The target is protein TonB from Rufibacter, possibly as a single domain.

Target sequence: MKLKNSLLAGLFALMTAGAFAFEAPRTVVQTGKLPVAEHYNGGQDSLVAHLQRSIQYPALAKRNRMQGQCIIGFTLQEDGAITNLKILKEVGGGTGQEALRVVQLLKFKAPGYSQQYSVPVNFKL

Starting nanobody, numbered sequentially along the chain like the target: QVQLVESGGGLVQAGGSLRLSCTASGRTSGNYAMAWFRQAPGKERDRVSAITWSTGSAWYHDSVKGRFTISRDNAKNTVYLQMNSLKPEDTAVYYCAAIELRSFATTPPQRYWGQGTQVTVSS

Structure prediction before any mutation:
């Protein structure tokens, strides 16, 4: 395992992402404002609508009536590419993987800088 | 806490060149992206180019790629926008911005804006 090299250069960002991702979900969930929405055409309303419109409720989650909010973390690159997607909060029954898929579909304007963000993906029956 | 002063704007004929400068002062110890935005009359403020202060990594909007070059001089706390092959469509007020970067953005990043410098490209 190459933890030391990854920890020093790449893992500083990864460790920071991991630490913030673990602790950040409550703040993102609570504010109602999504910092990444400034880079989305149509702003937060359009972003949230696209996420909700794109959800395909996993059969296992629907069968077991699993509901709640998944949180997906990612890096938005200078050119608007989404990289390093991670499930920060899981509801279960395949909802985390579905949330990853839905976030991957988003298309952001290029911010011109690299920054880590998170978005909630709500699963309601 | 960060003050930005732009300079270098003016009137130029199409095909001409201008070099904009933006000097930062105040508290500059954070991790920043320096960016140029522009706003034409009646339009939204658009992104033009950005450079990450610490790495020199640069980004360009497609409308200016190959014509504009962003650069930095860390010793002078200054970023430059070299604008070549200017078109009338480049006419706008150009704003310098400093965008404080964070490891994980839970709120919109702190931004600092200059007062702007006018660029007018005549046909």
């Amino acid at each position: 395992m190459k933890l030391k090299n990854s920890l020093l250069a790449g893992l500083f960002a990864l460790m920071t992402a991991g630490a913030f991702a673990f602790e950040a979900p409550r703040t993102v969930v609570q504010t109602g404002k999504l910092p990444v929405a400034e880079h989305y055409n149509g702003g937060q309303d359009s972003l949230v609508a696209h996420l909700q419109r794109s959800i395909q409720y996993p059969a296992l989650a629907k069968r077991n009536r699993m509901q709640g909010q998944c949180i997906i973390g990612f890096t938005l690159q200078e050119d608007g590419a989404i990289t390093n997607l991670k499930i920060l909060k899981e509801v279960g029954g395949g909802t985390g993987q579905e949330a990853l898929r839905v976030v991957q579909l988003l298309k952001f304007k290029a911010p011109g800088y690299s920054q880590q963000y998170s978005v909630p993906v709500n699963f309601k029956l | 806490q960060v003050q930005l002063v732009e300079s270098g704007g003016g009137l130029v004929q199409a095909g001409g060149s201008l070099r904009l400068s933006c000097t930062a002062s105040g508290r500059t110890s954070g991790n920043y992206a320096m960016a140029w935005f522009r706003q034409a009359p009646g339009k939204e403020r658009d992104r033009v180019s950005a450079i990450t202060w610490s790495t020199g990594s640069a980004w360009y909007h497609d409308s200016v790629k190959g014509r504009f070059t962003i650069s930095r001089d860390n010793a002078k706390n200054t970023v430059y926008l070299q604008m070549n092959s200017l078109k009338p469509e480049d006419t706008a007020v150009y704003y310098c911005a400093a965008i404080e970067l964070r490891s994980f953005a839970t709120t919109p990043p702190q931004r600092y804006w200059g007062q702007g410098t006018q660029v007018t490209v005549s046909s």

Everything below, the structures as well as the outcomes, is a structure prediction model's opinion of the interface, and none of it was measured in a lab.

## Round 1: P109K

Predicted binding by the P109K variant resembled that of the starting design, which therefore stayed as the running best. Position 109 is in CDR3, the long loop that supplies much of the interface. In the starting design P109 made only slight contact with the target's E38. The modelled lysine lay against the target's Y113 and Q115 instead and formed a hydrogen bond to Q115, while the pose as a whole shifted. The extra contacts came without a predicted gain. One possible reason is that a lysine gives up favorable contact with water when it is drawn into an interface, which can offset a new hydrogen bond.

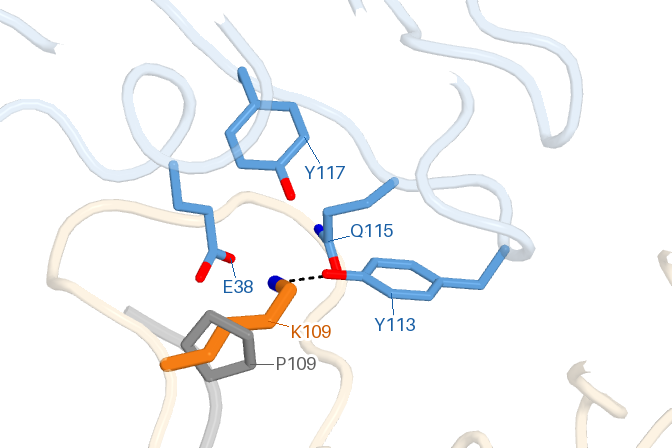
Close-up of P109K, with the old side chain in gray, the new one in orange and the target's E38, Y113, Q115 and Y117 in blue. Here and below, any dashes link polar atoms that lie close in one sampled model; the description keeps to bonds found in a majority of the models.

## Round 2: A50E

Probably, A50E left the binder holding the target less tightly, so the running best was kept. A50 is a CDR2 residue, and its small methyl side chain rested against the target's G112. Glutamate is much larger and carries a negative charge. The model could not place this variant with confidence, so its new contacts are unknown. The likely problem is that a glycine offers no charge or polar side chain to pair with a glutamate, while the added bulk needs space where an alanine had fitted closely.

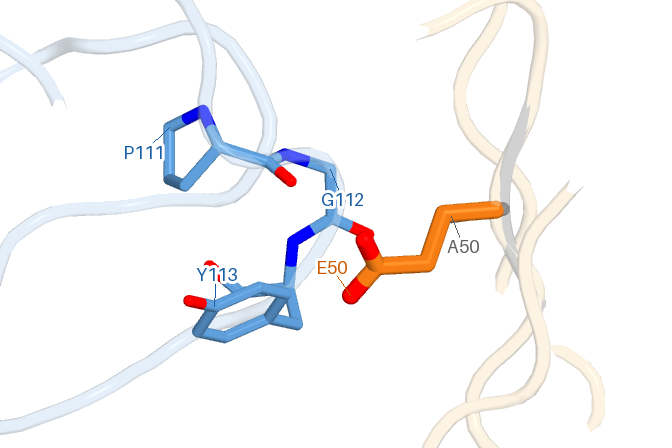
Close-up of A50E, the variant laid onto the earlier design's pose, with the target's P111, G112 and Y113.

## Round 3: S103L

As a result of S103L, affinity toward the target was predicted to be lost, and the mutation was dropped. S103 is in CDR3, where its small polar side chain only grazed the target's Q115 and Q116. Leucine is bigger and purely hydrophobic. No reliable placement came out of the prediction, so what the leucine would touch can't be said. A plausible reading is that a greasy side chain is a poor match for two glutamines, whose polar groups would gain nothing from it.

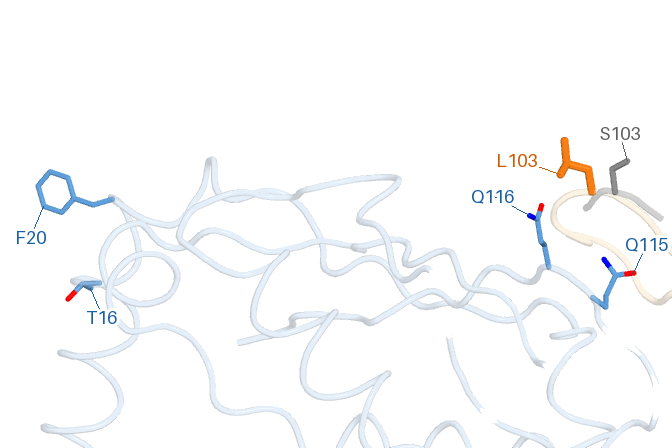
Close-up of S103L, with the target's T16, F20, Q115 and Q116.

## Round 4: T107D

Following T107D, the binder was expected to bind the target about as tightly as the running best, which stayed in place. T107, another CDR3 residue, sat at the edge of the interface and brushed the target's P35. The aspartate did the same, although the pose shifted around it. The mutation swapped a neutral side chain for a negatively charged one of similar size. Proline has no charge to attract or repel an aspartate, which may be why so little changed.

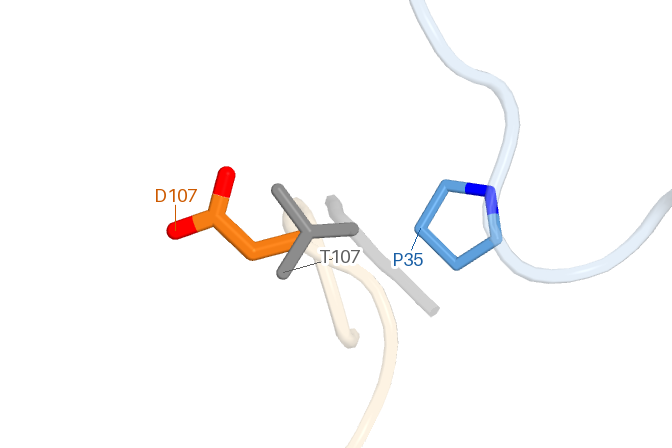
Close-up of T107D, the old binder laid onto the new pose, with the target's P35.

## Round 5: W59K

Predicted binding by the W59K variant trailed that of the running best, so W59 was retained. This CDR2 tryptophan covered three target residues at once: E78, A110 and G112. Lysine could in principle have paired its positive charge with the negative E78, but the model gave no trustworthy pose in which to check. The outcome suggests that such a charge pairing, if it formed at all, did not make up for losing the broad aromatic surface.

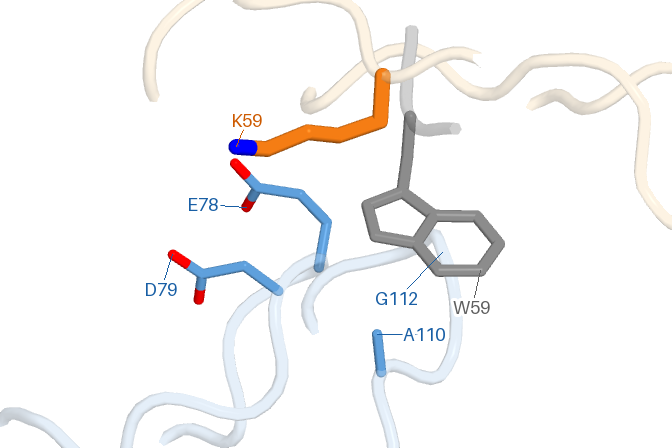
Close-up of W59K, with the target's E78, D79, A110 and G112.

## Round 6: W59F

Probably, W59F left the binder holding the target less tightly, and the running best was again unchanged. This was a gentler mutation at the same CDR2 position, since phenylalanine is also aromatic and hydrophobic, only smaller. W59 had been lying across the target's E78, A110 and G112, and the phenylalanine could not be positioned with confidence. Since an aromatic ring was still present, the loss points to size: the smaller ring probably can't cover the same area.

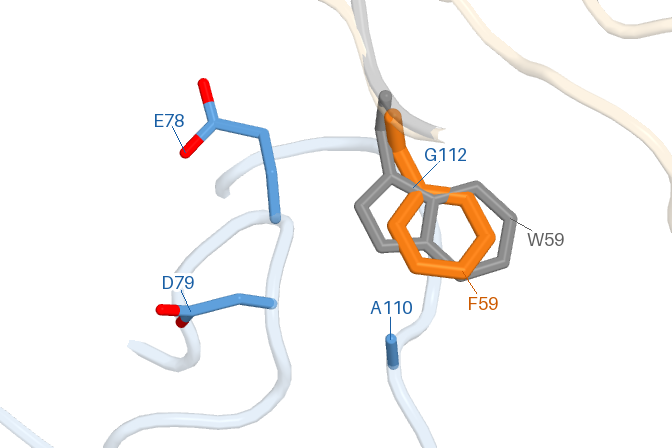
Close-up of W59F, with the target's E78, D79, A110 and G112.

## Round 7: W59L

As a result of W59L, affinity was again predicted to be lost, and W59 remained. Leucine kept the hydrophobic character but had neither the ring nor the size of the tryptophan that spanned the target's E78, A110 and G112. Here too the predicted pose was too uncertain to read contacts from. Lysine, phenylalanine and leucine are all smaller than tryptophan, and all three were predicted to be worse. Lost coverage is the simplest inference that fits the whole set.

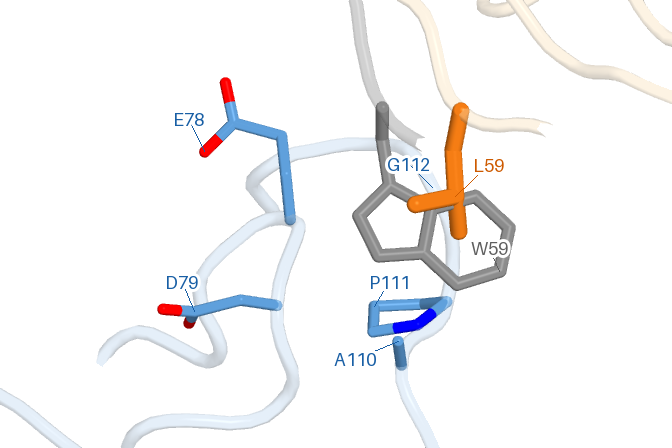
Close-up of W59L, with the target's E78, D79, A110, P111 and G112.

## Round 8: S103T

Following S103T, the binder was expected to bind the target about as tightly as before, and the running best did not change. This was a second mutation at the CDR3 position next to the target's Q115 and Q116. Threonine kept the serine's hydroxyl group and added one methyl. Its contacts were the same light touches on the same two glutamines. Compared with S103L, this suggests that the site accepts a small polar side chain more readily than a larger hydrophobic one.

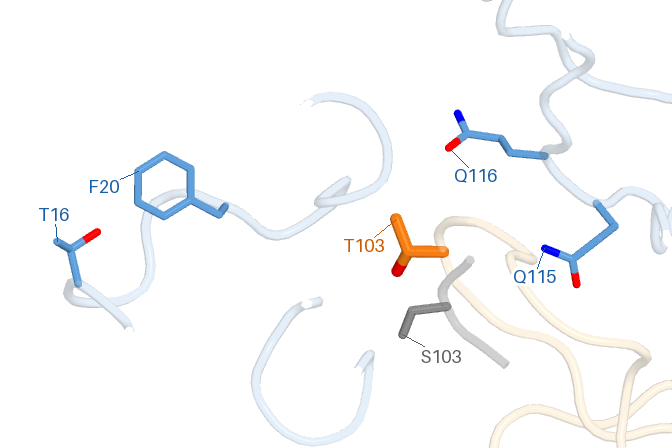
Close-up of S103T, with the target's T16, F20, Q115 and Q116.

## Round 9: R111K

Predicted binding by the R111K variant surpassed that of the running best, and R111K was carried forward. R111, near the end of CDR3, formed a salt bridge with the target's E38. The lysine kept the positive charge and the same salt bridge, so the key contact was preserved. The only other listed change was unfavorable on its face: the binder's R47 came close to the target's K109, and both are positive. The contacts therefore explain why the mutation was tolerated, but not why it was predicted to help.

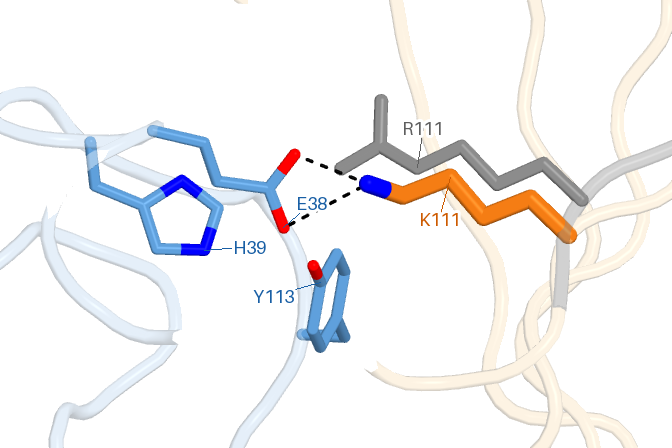
Close-up of R111K, with the target's E38, H39 and Y113.

## Round 10: A33I

Probably, A33I left the binder holding the target less tightly, so the R111K design remained the running best. A33 is in CDR1, and its small side chain sat against the target's Y113. Isoleucine is also hydrophobic but considerably bulkier. The model was unsure where to put the variant, which leaves the new contacts unknown. Because the hydrophobic character was retained, the added size is the likelier fault: there may be no spare room beside the tyrosine.

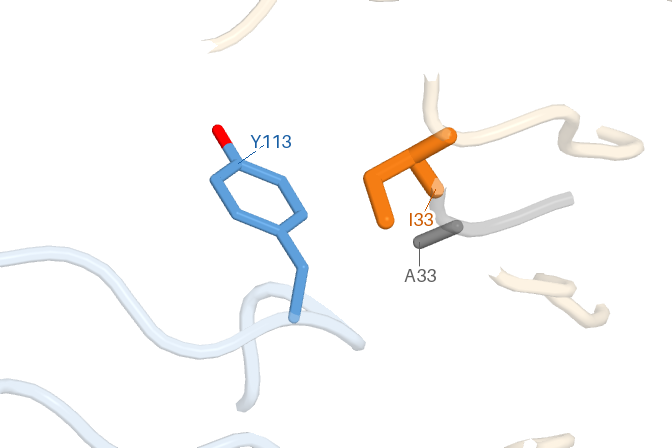
Close-up of A33I, with the target's Y113.

## Round 11: I99L

As a result of I99L, affinity was predicted to be lost by a wide margin, and I99 was kept. I99 is a CDR3 residue that, like A33, pressed on the target's Y113. Isoleucine and leucine contain the same atoms and are equally greasy, differing only in where the side chain branches. No dependable pose was produced. With size and polarity nearly unchanged, the difference in shape is the main suspect, though so large a drop is more than the known contacts explain.

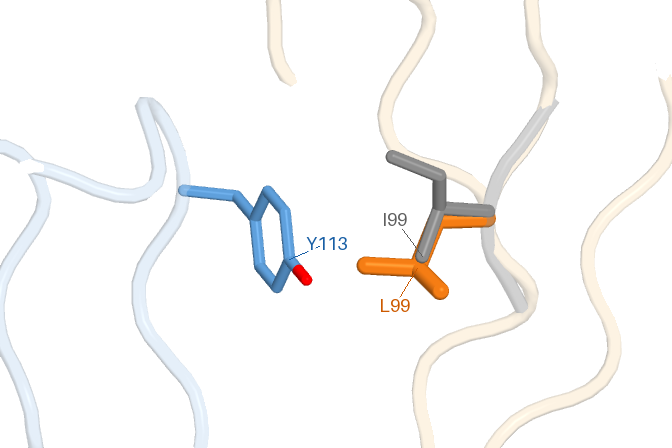
Close-up of I99L, the variant laid onto the earlier design's pose, with the target's Y113.

## Round 12: A105G

Following A105G, the binder was expected to bind the target as tightly as the running best, which stayed as it was. A105 in CDR3 touched the target's Q115 and Y117, and its backbone shared a hydrogen bond with the backbone of Q116. The glycine lost all of this and merely skimmed the target's S118. The pose also moved. The binder's F104 gave up S118 but reached the target's G73, P108 met P35, and P109 met Q115. These new contacts may have compensated for the lost ones.

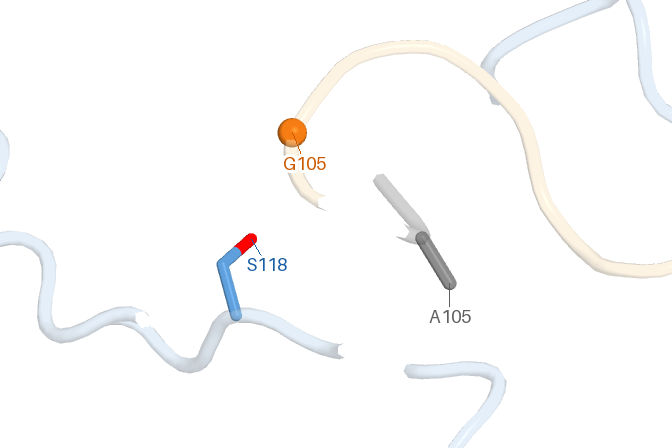
Close-up of A105G, the old binder laid onto the new pose, with the target's S118.

## Round 13: I99F

Predicted binding by the I99F variant trailed that of the running best by a wide margin, and I99 stayed. Phenylalanine might have been expected to stack on the target's Y113, the residue I99 rested against, but the model offered no confident placement. It is larger than isoleucine, and flat. Leucine, of equal size to isoleucine, had done just as badly in kind, so bulk alone can't account for both results. The pair suggests a site that is particular about shape.

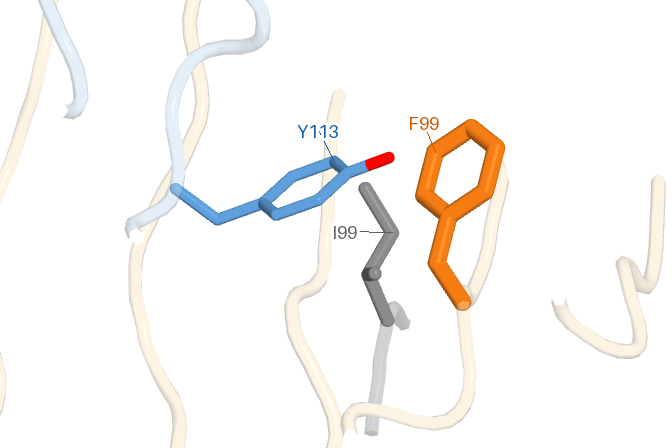
Close-up of I99F, with the target's Y113.

## Round 14: R102Q

Probably, R102Q left the binder holding the target more tightly, and it joined R111K in the running best. R102 is in CDR3 and met the target's Q115 through a backbone hydrogen bond, which the glutamine's backbone also made. What changed lay elsewhere: the binder's F104 gained contact with the target's F22, and R47 was no longer crowded against the like-charged K109 of the target. Relief of that repulsion may have contributed, but the contacts don't settle the cause.

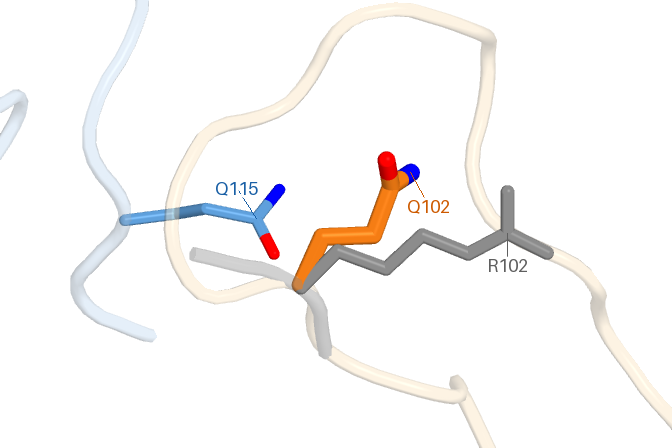
Close-up of R102Q, the old binder laid onto the new pose, with the target's Q115.

## Round 15: P109L

As a result of P109L, affinity toward the target was predicted to be gained, and by a large margin, so this mutation was carried forward with R111K and R102Q. In the running best, P109 lay against the target's E38. The leucine turned to the target's Y113 and Q115 instead. K109 in the first round had touched the same two residues without a predicted gain, so the difference may lie in the leucine's uncharged, hydrophobic side chain, which suits a tyrosine's ring. The lysine was tried before R111K and R102Q were in place, however, so the comparison isn't clean.

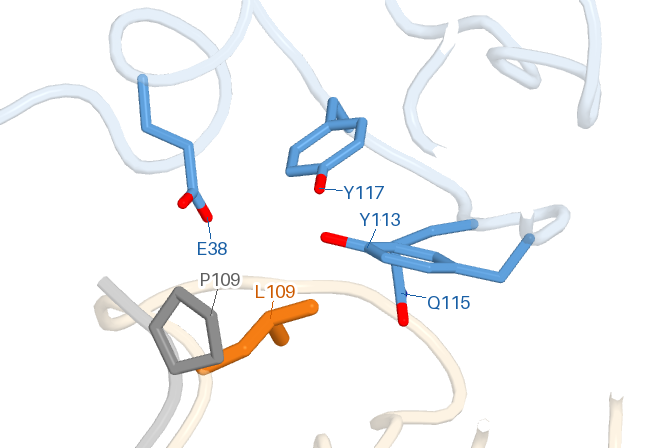
Close-up of P109L, with the target's E38, Y113, Q115 and Y117.

## Round 16: T106W

Following T106W, the binder was expected to bind the target about as tightly as the running best, which was left alone. T106 in CDR3 had only light contact with the target's V28 and P35. The tryptophan, far larger and aromatic, settled against the target's P25. Aromatic rings often sit well on prolines, but here one such contact seems to have done no more than replace what was given up.

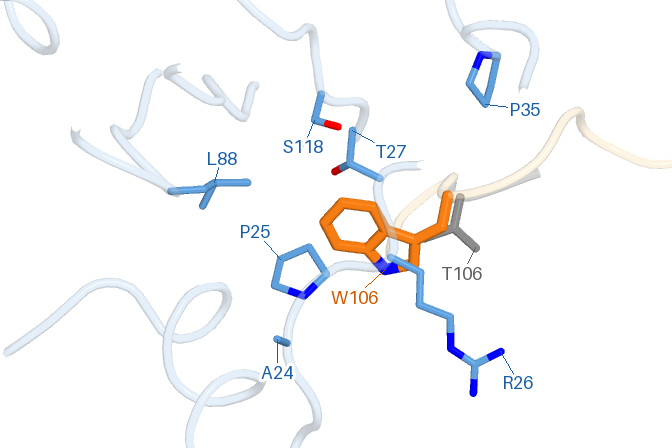
Close-up of T106W, with the target's A24, P25, R26, T27, P35, L88 and S118.

## Round 17: F104V

Predicted binding by the F104V variant resembled that of the running best, so F104 stayed. This CDR3 phenylalanine reached four target residues: L88, Q116, Y117 and S118. Valine, smaller and without a ring, kept only Q116 and Y117. The loss of two neighbors with no predicted cost suggests that the contacts with L88 and S118 contributed little.

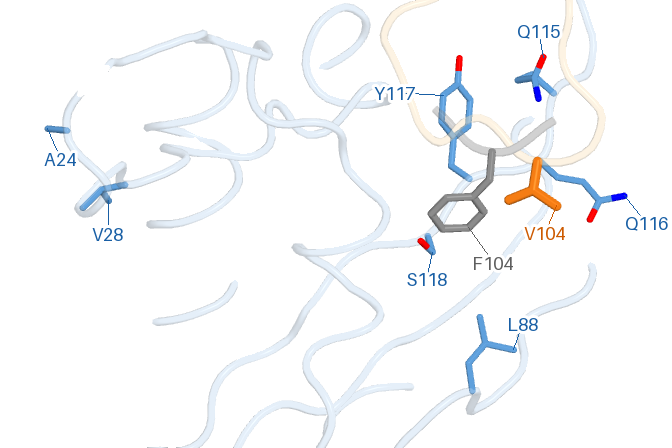
Close-up of F104V, with the target's A24, V28, L88, Q115, Q116, Y117 and S118.

## Round 18: F104L

Probably, F104L left the binder holding the target just as tightly, and the running best stood. Leucine, like valine, kept contact with the target's Q116 and Y117 and lost L88 and S118. Both replacements are hydrophobic, so that character may be enough here, without an aromatic ring.

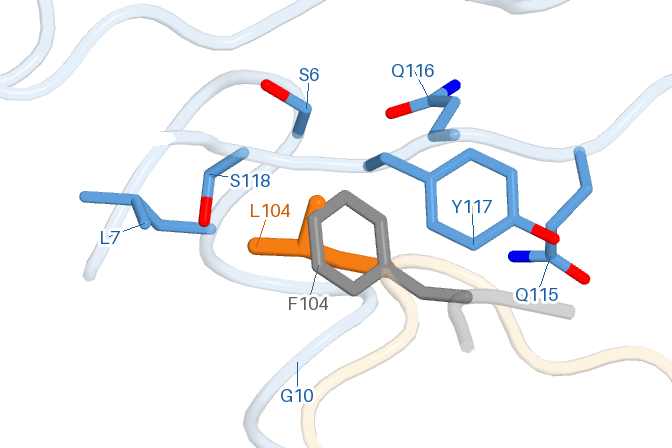
Close-up of F104L, with the target's S6, L7, G10, Q115, Q116, Y117 and S118.

## The final design

The overall best is the round 15 design, which carries R102Q, P109L and R111K. It was predicted to bind far better than the starting nanobody, with a confident interface.

Final sequence: QVQLVESGGGLVQAGGSLRLSCTASGRTSGNYAMAWFRQAPGKERDRVSAITWSTGSAWYHDSVKGRFTISRDNAKNTVYLQMNSLKPEDTAVYYCAAIELQSFATTPLQKYWGQGTQVTVSS

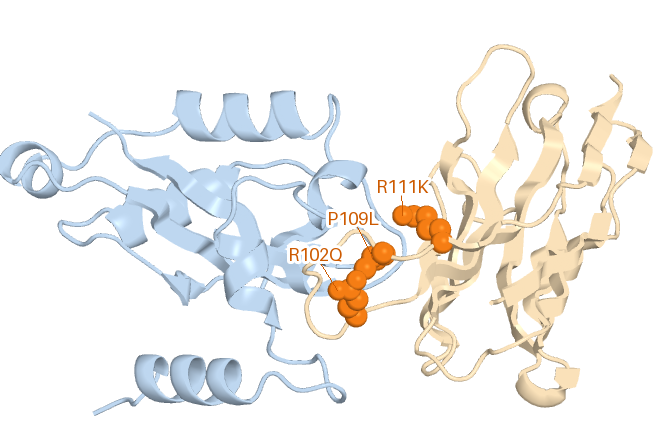
The whole final complex, with the target in pale blue, the binder in pale orange and the side chains that differ from the start as orange spheres.

## What this target wants from a binder

The predictions favor a nanobody that closes around the target's Y113. A33, I99 and L101 all press on it, and L109 joins them in the final design. Position 33 seems to want a small side chain, since isoleucine was predicted to be worse. Position 99 seems to want isoleucine itself, as both leucine and phenylalanine were much worse. L101 was never varied. At 109, a hydrophobic leucine was strongly favored, while lysine, tested in an earlier background, made no difference.

In CDR2, the predictions favor a full-sized tryptophan at 59, across the target's E78, A110 and G112, and a small, uncharged residue at 50, beside G112. Lysine, phenylalanine and leucine all fell short at 59, as did glutamate at 50.

A positive charge at 111 suits the target's E38, with lysine predicted to be better than arginine for reasons the contacts don't show. At 102 the backbone makes the contact with the target's Q115, and an uncharged glutamine was preferred to arginine. R47 bonds to the target's H39 and S57 to its E78, but neither was tested.

Other CDR3 positions look more forgiving. Position 104 accepted phenylalanine, valine or leucine, 105 accepted glycine, and 106 and 107 each accepted the one change tried. At 103, beside the target's two glutamines, serine and threonine were equivalent, but leucine is best avoided. Overall, the predictions advise against adding bulk or charge where a small residue already fits closely, and against trimming the tryptophan.